Q: The target is a MerR family transcriptional regulator from Nitrospiraceae: MPDELNPDIDQVIAELFQPESYRREELCTCLGIGHELLDVCLSWELIQVTHTNMQGEEFFSTDAAERLSSALRLHRDLGINWAGVAVALELLDRISELEHTVHTQTKDS

The starting antibody Fv, numbered sequentially along each chain, is: VH: QVQLQESGPGLVKPSETLSLTCTVSGYSISGEVFWGWIRQPPGKGLEWIGSIFSGRFTNYNPSLKTRVTISVDTSKNQFSLKLSSVTAADTAVYYCARWEQAEDEDSEYYSFFIGIWGQGTMVTVSS VL: QSALTQPPSASGSPGQSVTISCTGTSSDIGGYNFVSWYQQHPGKAPKLMIYEVSKRPSGVPDRFSGSKSGNTASLTVSGLQAEDEADYYCSSQEHPFSWVFGGGTKLTVL

Folding the sequences together gives this model.
Amino acid sequence: MPDELNPDIDQVIAELFQPESYRREELCTCLGIGHELLDVCLSWELIQVTHTNMQGEEFFSTDAAERLSSALRLHRDLGINWAGVAVALELLDRISELEHTVHTQTKDS
Amino acid sequence: QVQLQESGPGLVKPSETLSLTCTVSGYSISGEVFWGWIRQPPGKGLEWIGSIFSGRFTNYNPSLKTRVTISVDTSKNQFSLKLSSVTAADTAVYYCARWEQAEDEDSEYYSFFIGIWGQGTMVTVSS
Amino acid sequence: QSALTQPPSASGSPGQSVTISCTGTSSDIGGYNFVSWYQQHPGKAPKLMIYEVSKRPSGVPDRFSGSKSGNTASLTVSGLQAEDEADYYCSSQEHPFSWVFGGGTKLTVL
Repeated sequence: MPDELNPDIDQVIAELFQPESYRREELCTCLGIGHELLDVCLSWELIQVTHTNMQGEEFFSTDAAERLSSALRLHRDLGINWAGVAVALELLDRISELEHTVHTQTKDS
Repeated sequence: QVQLQESGPGLVKPSETLSLTCTVSGYSISGEVFWGWIRQPPGKGLEWIGSIFSGRFTNYNPSLKTRVTISVDTSKNQFSLKLSSVTAADTAVYYCARWEQAEDEDSEYYSFFIGIWGQGTMVTVSS
Repeated sequence: QSALTQPPSASGSPGQSVTISCTGTSSDIGGYNFVSWYQQHPGKAPKLMIYEVSKRPSGVPDRFSGSKSGNTASLTVSGLQAEDEADYYCSSQEHPFSWVFGGGTKLTVL
């Protein structure tokens, strides 16, 4: 019978392929924002926490960082309030979905 | 104390890639700060090239963005600059730098400044 | 031109005060406290003199001071000394993180 996979080896392999993530502090620093402003963005559901570790540290994906960067540009550079930013991001998501749908339908035909 | 030292070829041929390395001592490059590059053509002013945070979040000067790559090698405590398709206009002194965050409890937006500069290395682009 | 405008030169006699201006927009200098100032002697790397508009790092003499009014930041060097003869650059950041320098001012001590 072949040996079963070593659980310690499986854990090491899984850890090597973990998706990129930013700790809350890293996200704030790389985007140049304070924690209170990040909490405002979270309250508008502009991005979501990917996971929280046992110490209570929150983690965010690269997609979340990019989305938040876009949100901050809309708010800061264009003067759009947070409610408007949330709507704008949702509309952009819908446009992307529709563009993908059109692309796949034209490719399938 | 934290020190930054640039290294790399001082002469690069036109159309080739300029490649520089900054060696960091006295501080881990994995720290939560921005690392980056600034250049100064002879007799001219300072120009920001780009920065990197956490080895993966990069920002580049829009005028250079299509030609620039900044990356980190944590095992050597180094970060690097690659600038492709160089011309004589890329002749300059190149500085590596570390940005630091100013502490301001009232700020929604963090203020940064360049706290540490490398000594600079002259790169000439010439046939 | 750069996003930040500085006069190309300034001068003063020993003991006098000189002010170097740095003009931007309401989107940088006017709206935020992102201004820093750097001194550069010939053949040397720049050195931080002022950050966050008006703060001095350790080791910078208090005769160097910074301020802003509207869209213009100012570096004032009082009690000029010969060693103050150098190039001075203002800088600011843009969101999320990018960086801009002024064109530089050559300060001559007469």

A: Every structure and binding effect here is computed, not measured.

Q: The first round is heavy F57R + heavy F112L + light F34L. These phenylalanines respectively touch target C30, touch T29 and graze R76. What is the predicted binding consequence?

A: Decline. No reliable binding pose emerges. Losing aromatic packing may be responsible, but the substitutions can't be judged separately.

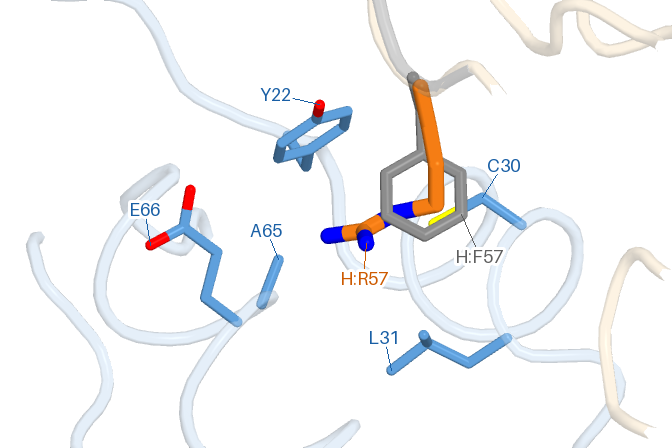
Heavy F57R overlaid on the earlier pose near target Y22, C30 and L31, with the old side chain gray, the new one orange and target residues blue. The close-ups each come from a single predicted structure, whose polar contacts are dashed; the text counts only contacts that most of the models share.

Q: Heavy Y110, in CDR-H3, lies against target C28, T29 and G32 through G34, with a backbone hydrogen bond to G32. Does heavy Y110->K improve or worsen predicted binding?

A: It improves it, and this becomes the parent sequence. Lysine keeps the backbone bond and most of the packing, and adds a salt bridge to target E25. Its long stem probably stands in for the ring while its tip supplies a complementary charge.

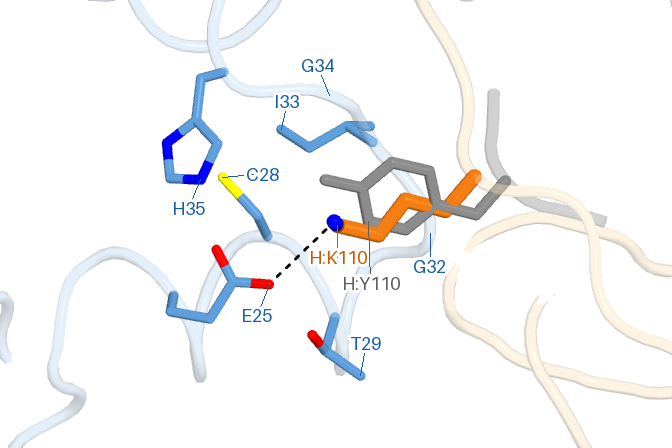
Heavy Y110K with target E25, C28, T29 and G32 through H35.

Q: Heavy E32 forms a salt bridge with target R23 but sits near acidic E26. Heavy F34 touches target T29 and C30, and light P96 touches R73. Is heavy E32->K + heavy F34->Y + light P96->K predicted to be better, worse or a tie?

A: Much worse, with no dependable pose. Both lysines would land near target arginines, so repulsion is plausible, though the tyrosine could also contribute.

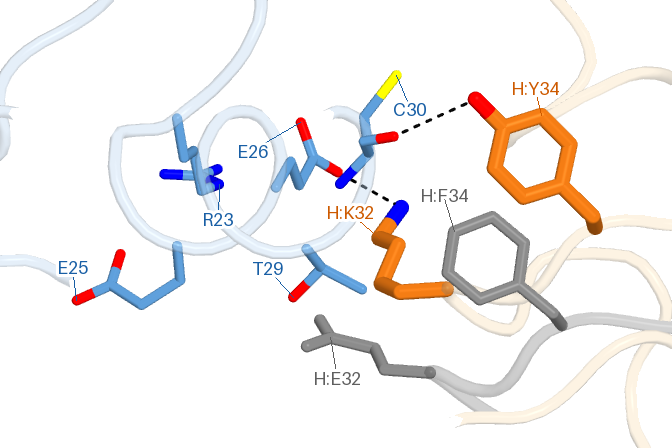
Heavy E32K + heavy F34Y with target R23, E25, E26, T29 and C30.

Q: In CDR-H2, heavy F53 rests on target E26, T29 and C30, while heavy R56 bonds to the S21 backbone and pairs with E26. Does heavy F53->N + heavy R56->I reduce predicted affinity?

A: Yes, sharply, and the binder's placement becomes uncertain. Asparagine offers less packing surface, and isoleucine can't make arginine's polar bonds. Either loss could matter.

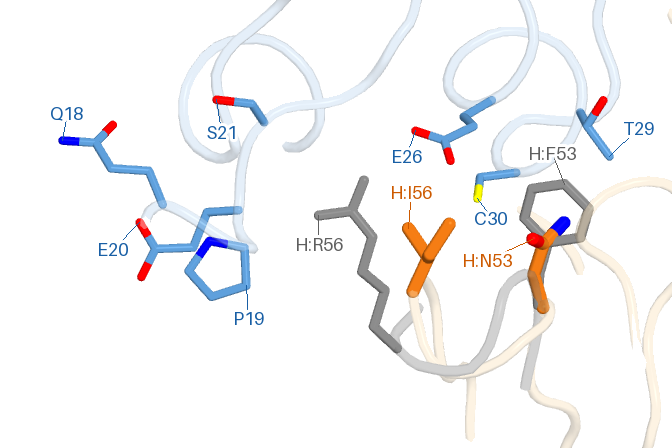
Heavy F53N + heavy R56I overlaid on the earlier pose near target S21, E26, T29 and C30.

Q: Take those same CDR-H2 residues, plus light E94, which only brushes target R76. Is predicted binding impaired by heavy F53->K + heavy R56->W + light E94->W?

A: Yes, severely, again without a trustworthy pose. A positive charge at heavy 53 apparently can't rescue the combined changes, even with target E26 nearby.

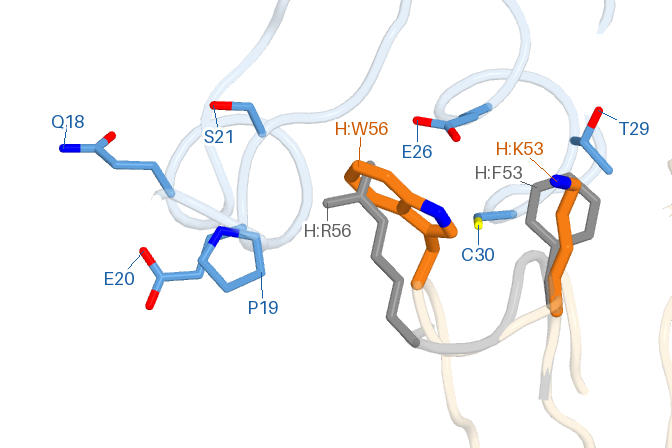
Heavy F53K + heavy R56W overlaid on the earlier pose near target S21, E26, T29 and C30.

Q: What's the predicted outcome of heavy F34->L + heavy R56->S + light P96->V? The old residues meet target T29 and C30, S21 and E26, and R73, respectively.

A: A large reduction, with no clear placement. Serine lacks arginine's reach and charge, a possible cause, but the other substitutions may share the blame.

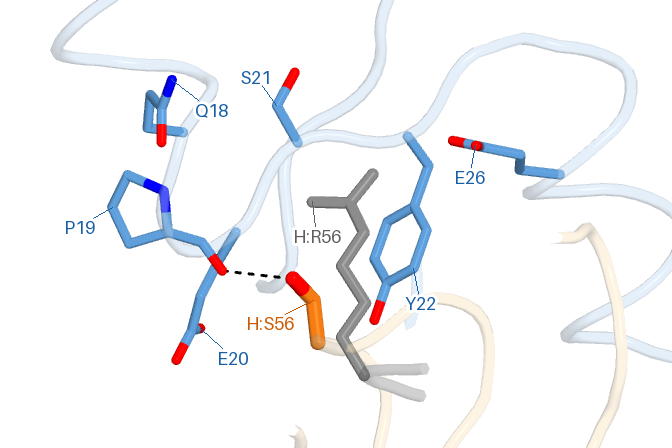
Heavy R56S with target P19, S21, Y22 and E26.

Q: Heavy F57 nestles against target Y22, E26 and C30. What does heavy F57->P do to predicted binding?

A: Decline. The pose is unresolved. Proline removes the aromatic surface and restricts the backbone, so it may cost both packing and CDR-H2 shape.

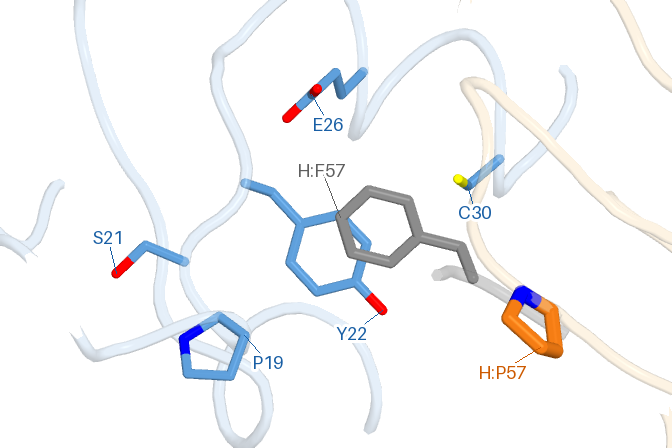
Heavy F57P overlaid on the earlier pose near target Y22, E26 and C30.

Q: Heavy E108 touches target L37 and makes a backbone-to-backbone hydrogen bond with G34. Does heavy E108->T improve or worsen predicted binding?

A: Neither; it looks neutral, so the parent sequence stays. Threonine keeps both interactions, suggesting that the backbone matters more here than the charge.

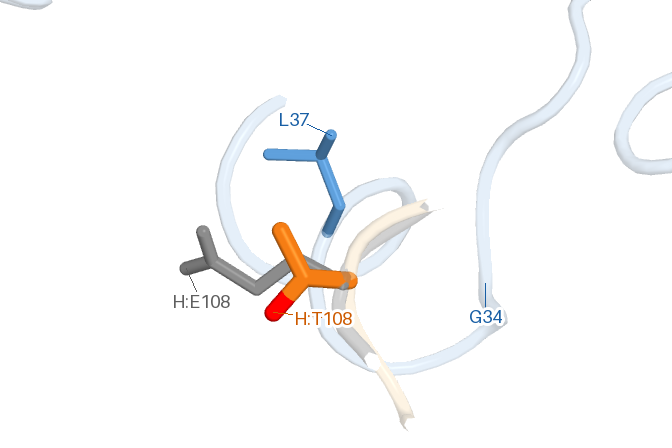
Heavy E108T with target G34 and L37.

Q: Heavy S107 skims target G34, and light Y32 leans on target R76. Is heavy S107->P + light Y32->E predicted to be better, worse or a tie?

A: Much better, and both enter the parent sequence. Heavy P107 makes a backbone hydrogen bond with target G34, and neighboring heavy D106 now touches G34 and bonds to the H35 backbone. Proline may hold CDR-H3 in a suitable shape. Light E32 hardly contacts target R76, though its charge could suit that neighborhood. Their individual contributions are unknown.

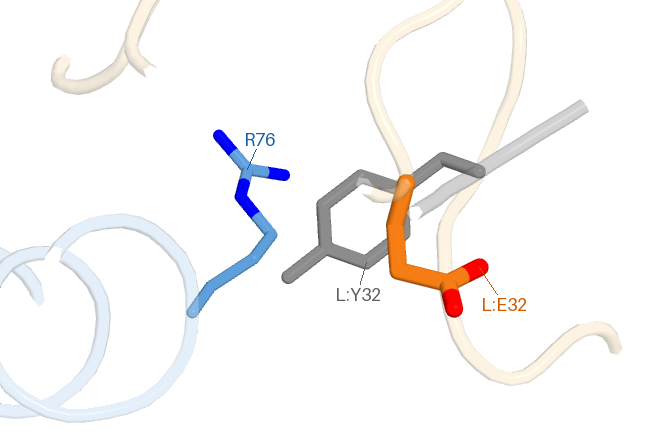
Light Y32E with target R76.

Q: Light E32 now just grazes target R76. Does light E32->D reduce predicted affinity?

A: No, it stays about level, and glutamate is retained. Aspartate also grazes target R76, while light H95 loses a hydrogen bond to the target L31 backbone. The acid's length seems unimportant at so loose a contact.

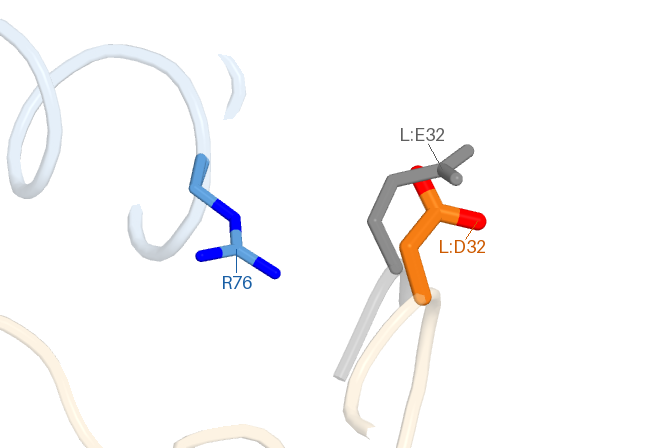
Light E32D with target R76.

Q: Heavy F57 still meets target Y22, E26 and C30, and heavy Y109 lies against I33, L37 and R76. Is predicted binding impaired by heavy F57->R + heavy Y109->F?

A: Yes, impaired. Yet arginine still touches target Y22 and C30, and gains a salt bridge to E26 and a bond to the S21 backbone. Phenylalanine keeps tyrosine's partners. These contacts don't explain the decline, although every variant so far that replaces heavy F57 fares worse.

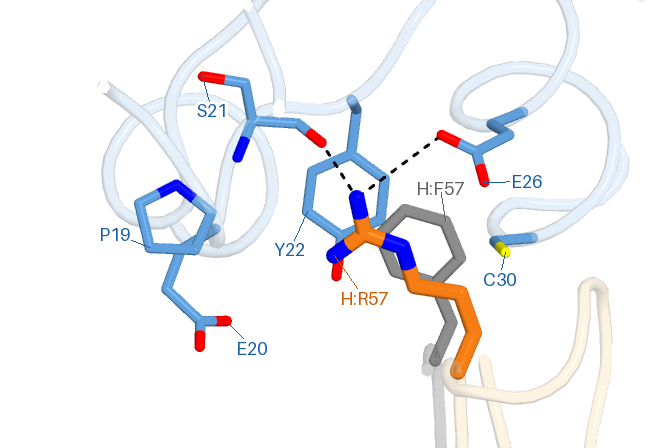
Heavy F57R with target S21, Y22, E26 and C30.

Q: Heavy F112 sits against target T29. What's the predicted outcome of heavy F112->I?

A: A reduction. Isoleucine only skims target T29 and G32. Despite some new contacts elsewhere, heavy F57 loses target E26 and C30, and heavy K110 loses its E25 salt bridge. The flat ring may support the surrounding interface in a way a branched side chain can't.

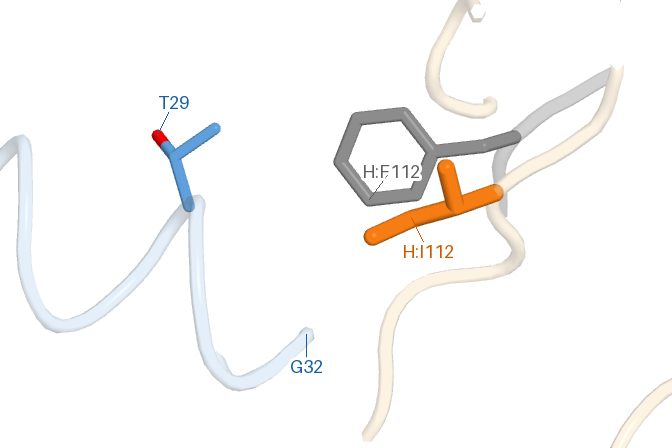
Heavy F112I with target T29 and G32.

Q: Heavy F34 touches target T29, and heavy R56 holds the S21 backbone and E26. In brief, what is the predicted consequence of heavy F34->V + heavy R56->F?

A: Steep decline. Neither new residue keeps a consistent hold on the target. Valine is probably too short, and phenylalanine can't replace arginine's polar bonds.

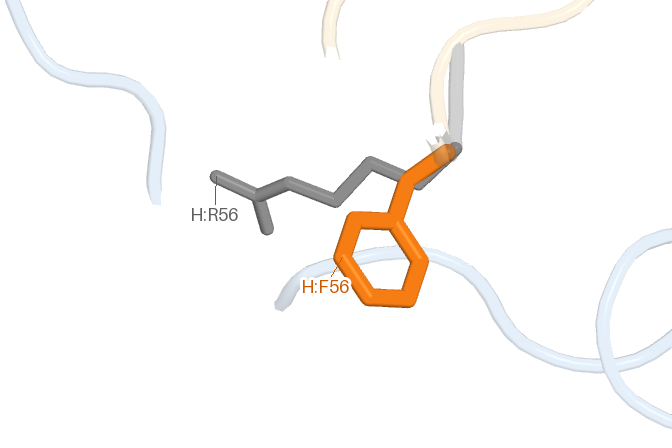
Heavy R56F, with the old binder overlaid on the new pose and no target residue close enough to draw.

Q: Heavy E108 meets target G34 and L37, while light S27 and light F97 only brush target D77 and C30, respectively. Does heavy E108->T + light S27->R + light F97->G improve or worsen predicted binding?

A: It improves it, and all are kept. Heavy T108 preserves the old contacts, and light R27 forms a salt bridge with target D77. Light G97 has no lasting contact, light P96 gains target L31, and light H95 loses several interactions. Since heavy E108->T was neutral earlier, the light substitutions are the likelier source, but neither is isolated.

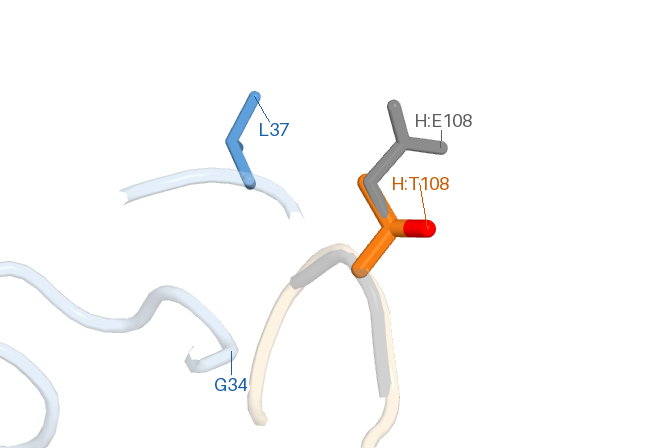
Heavy E108T with target G34 and L37.

Q: Which design is best overall?

A: That latest one, predicted to bind far better than the start, with a confidently modelled interface. It carries heavy S107->P + E108->T + Y110->K and light S27->R + Y32->E + F97->G: VH: QVQLQESGPGLVKPSETLSLTCTVSGYSISGEVFWGWIRQPPGKGLEWIGSIFSGRFTNYNPSLKTRVTISVDTSKNQFSLKLSSVTAADTAVYYCARWEQAEDEDPTYKSFFIGIWGQGTMVTVSS VL: QSALTQPPSASGSPGQSVTISCTGTSRDIGGENFVSWYQQHPGKAPKLMIYEVSKRPSGVPDRFSGSKSGNTASLTVSGLQAEDEADYYCSSQEHPGSWVFGGGTKLTVL

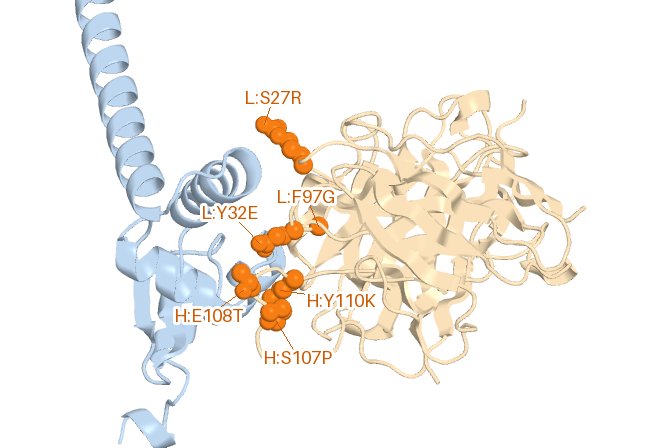
The whole final complex, with the target pale blue, the binder pale orange and side chains that differ from the start as orange spheres.

Q: What does this target want from a binder?

A: The predictions favor aromatics at heavy 34, 53, 57 and 112 over the target's E26, T29 and C30 patch, with heavy R56 reaching E26 and the nearby backbone. Only heavy 57 and 112 among these have single-substitution evidence.

In CDR-H3, they favor backbone hydrogen bonds to target G32 and G34, proline at heavy 107, heavy Y109 against target I33, L37 and R76, and lysine at heavy 110, although its E25 salt bridge is absent from the final model. Heavy 108 accepts glutamate or threonine. On the light chain, the favored combinations put arginine at 27 facing target D77 and either acid at 32 near target R76.

They argue against replacing heavy R56 or those aromatics, and tentatively against placing lysines beside target arginines.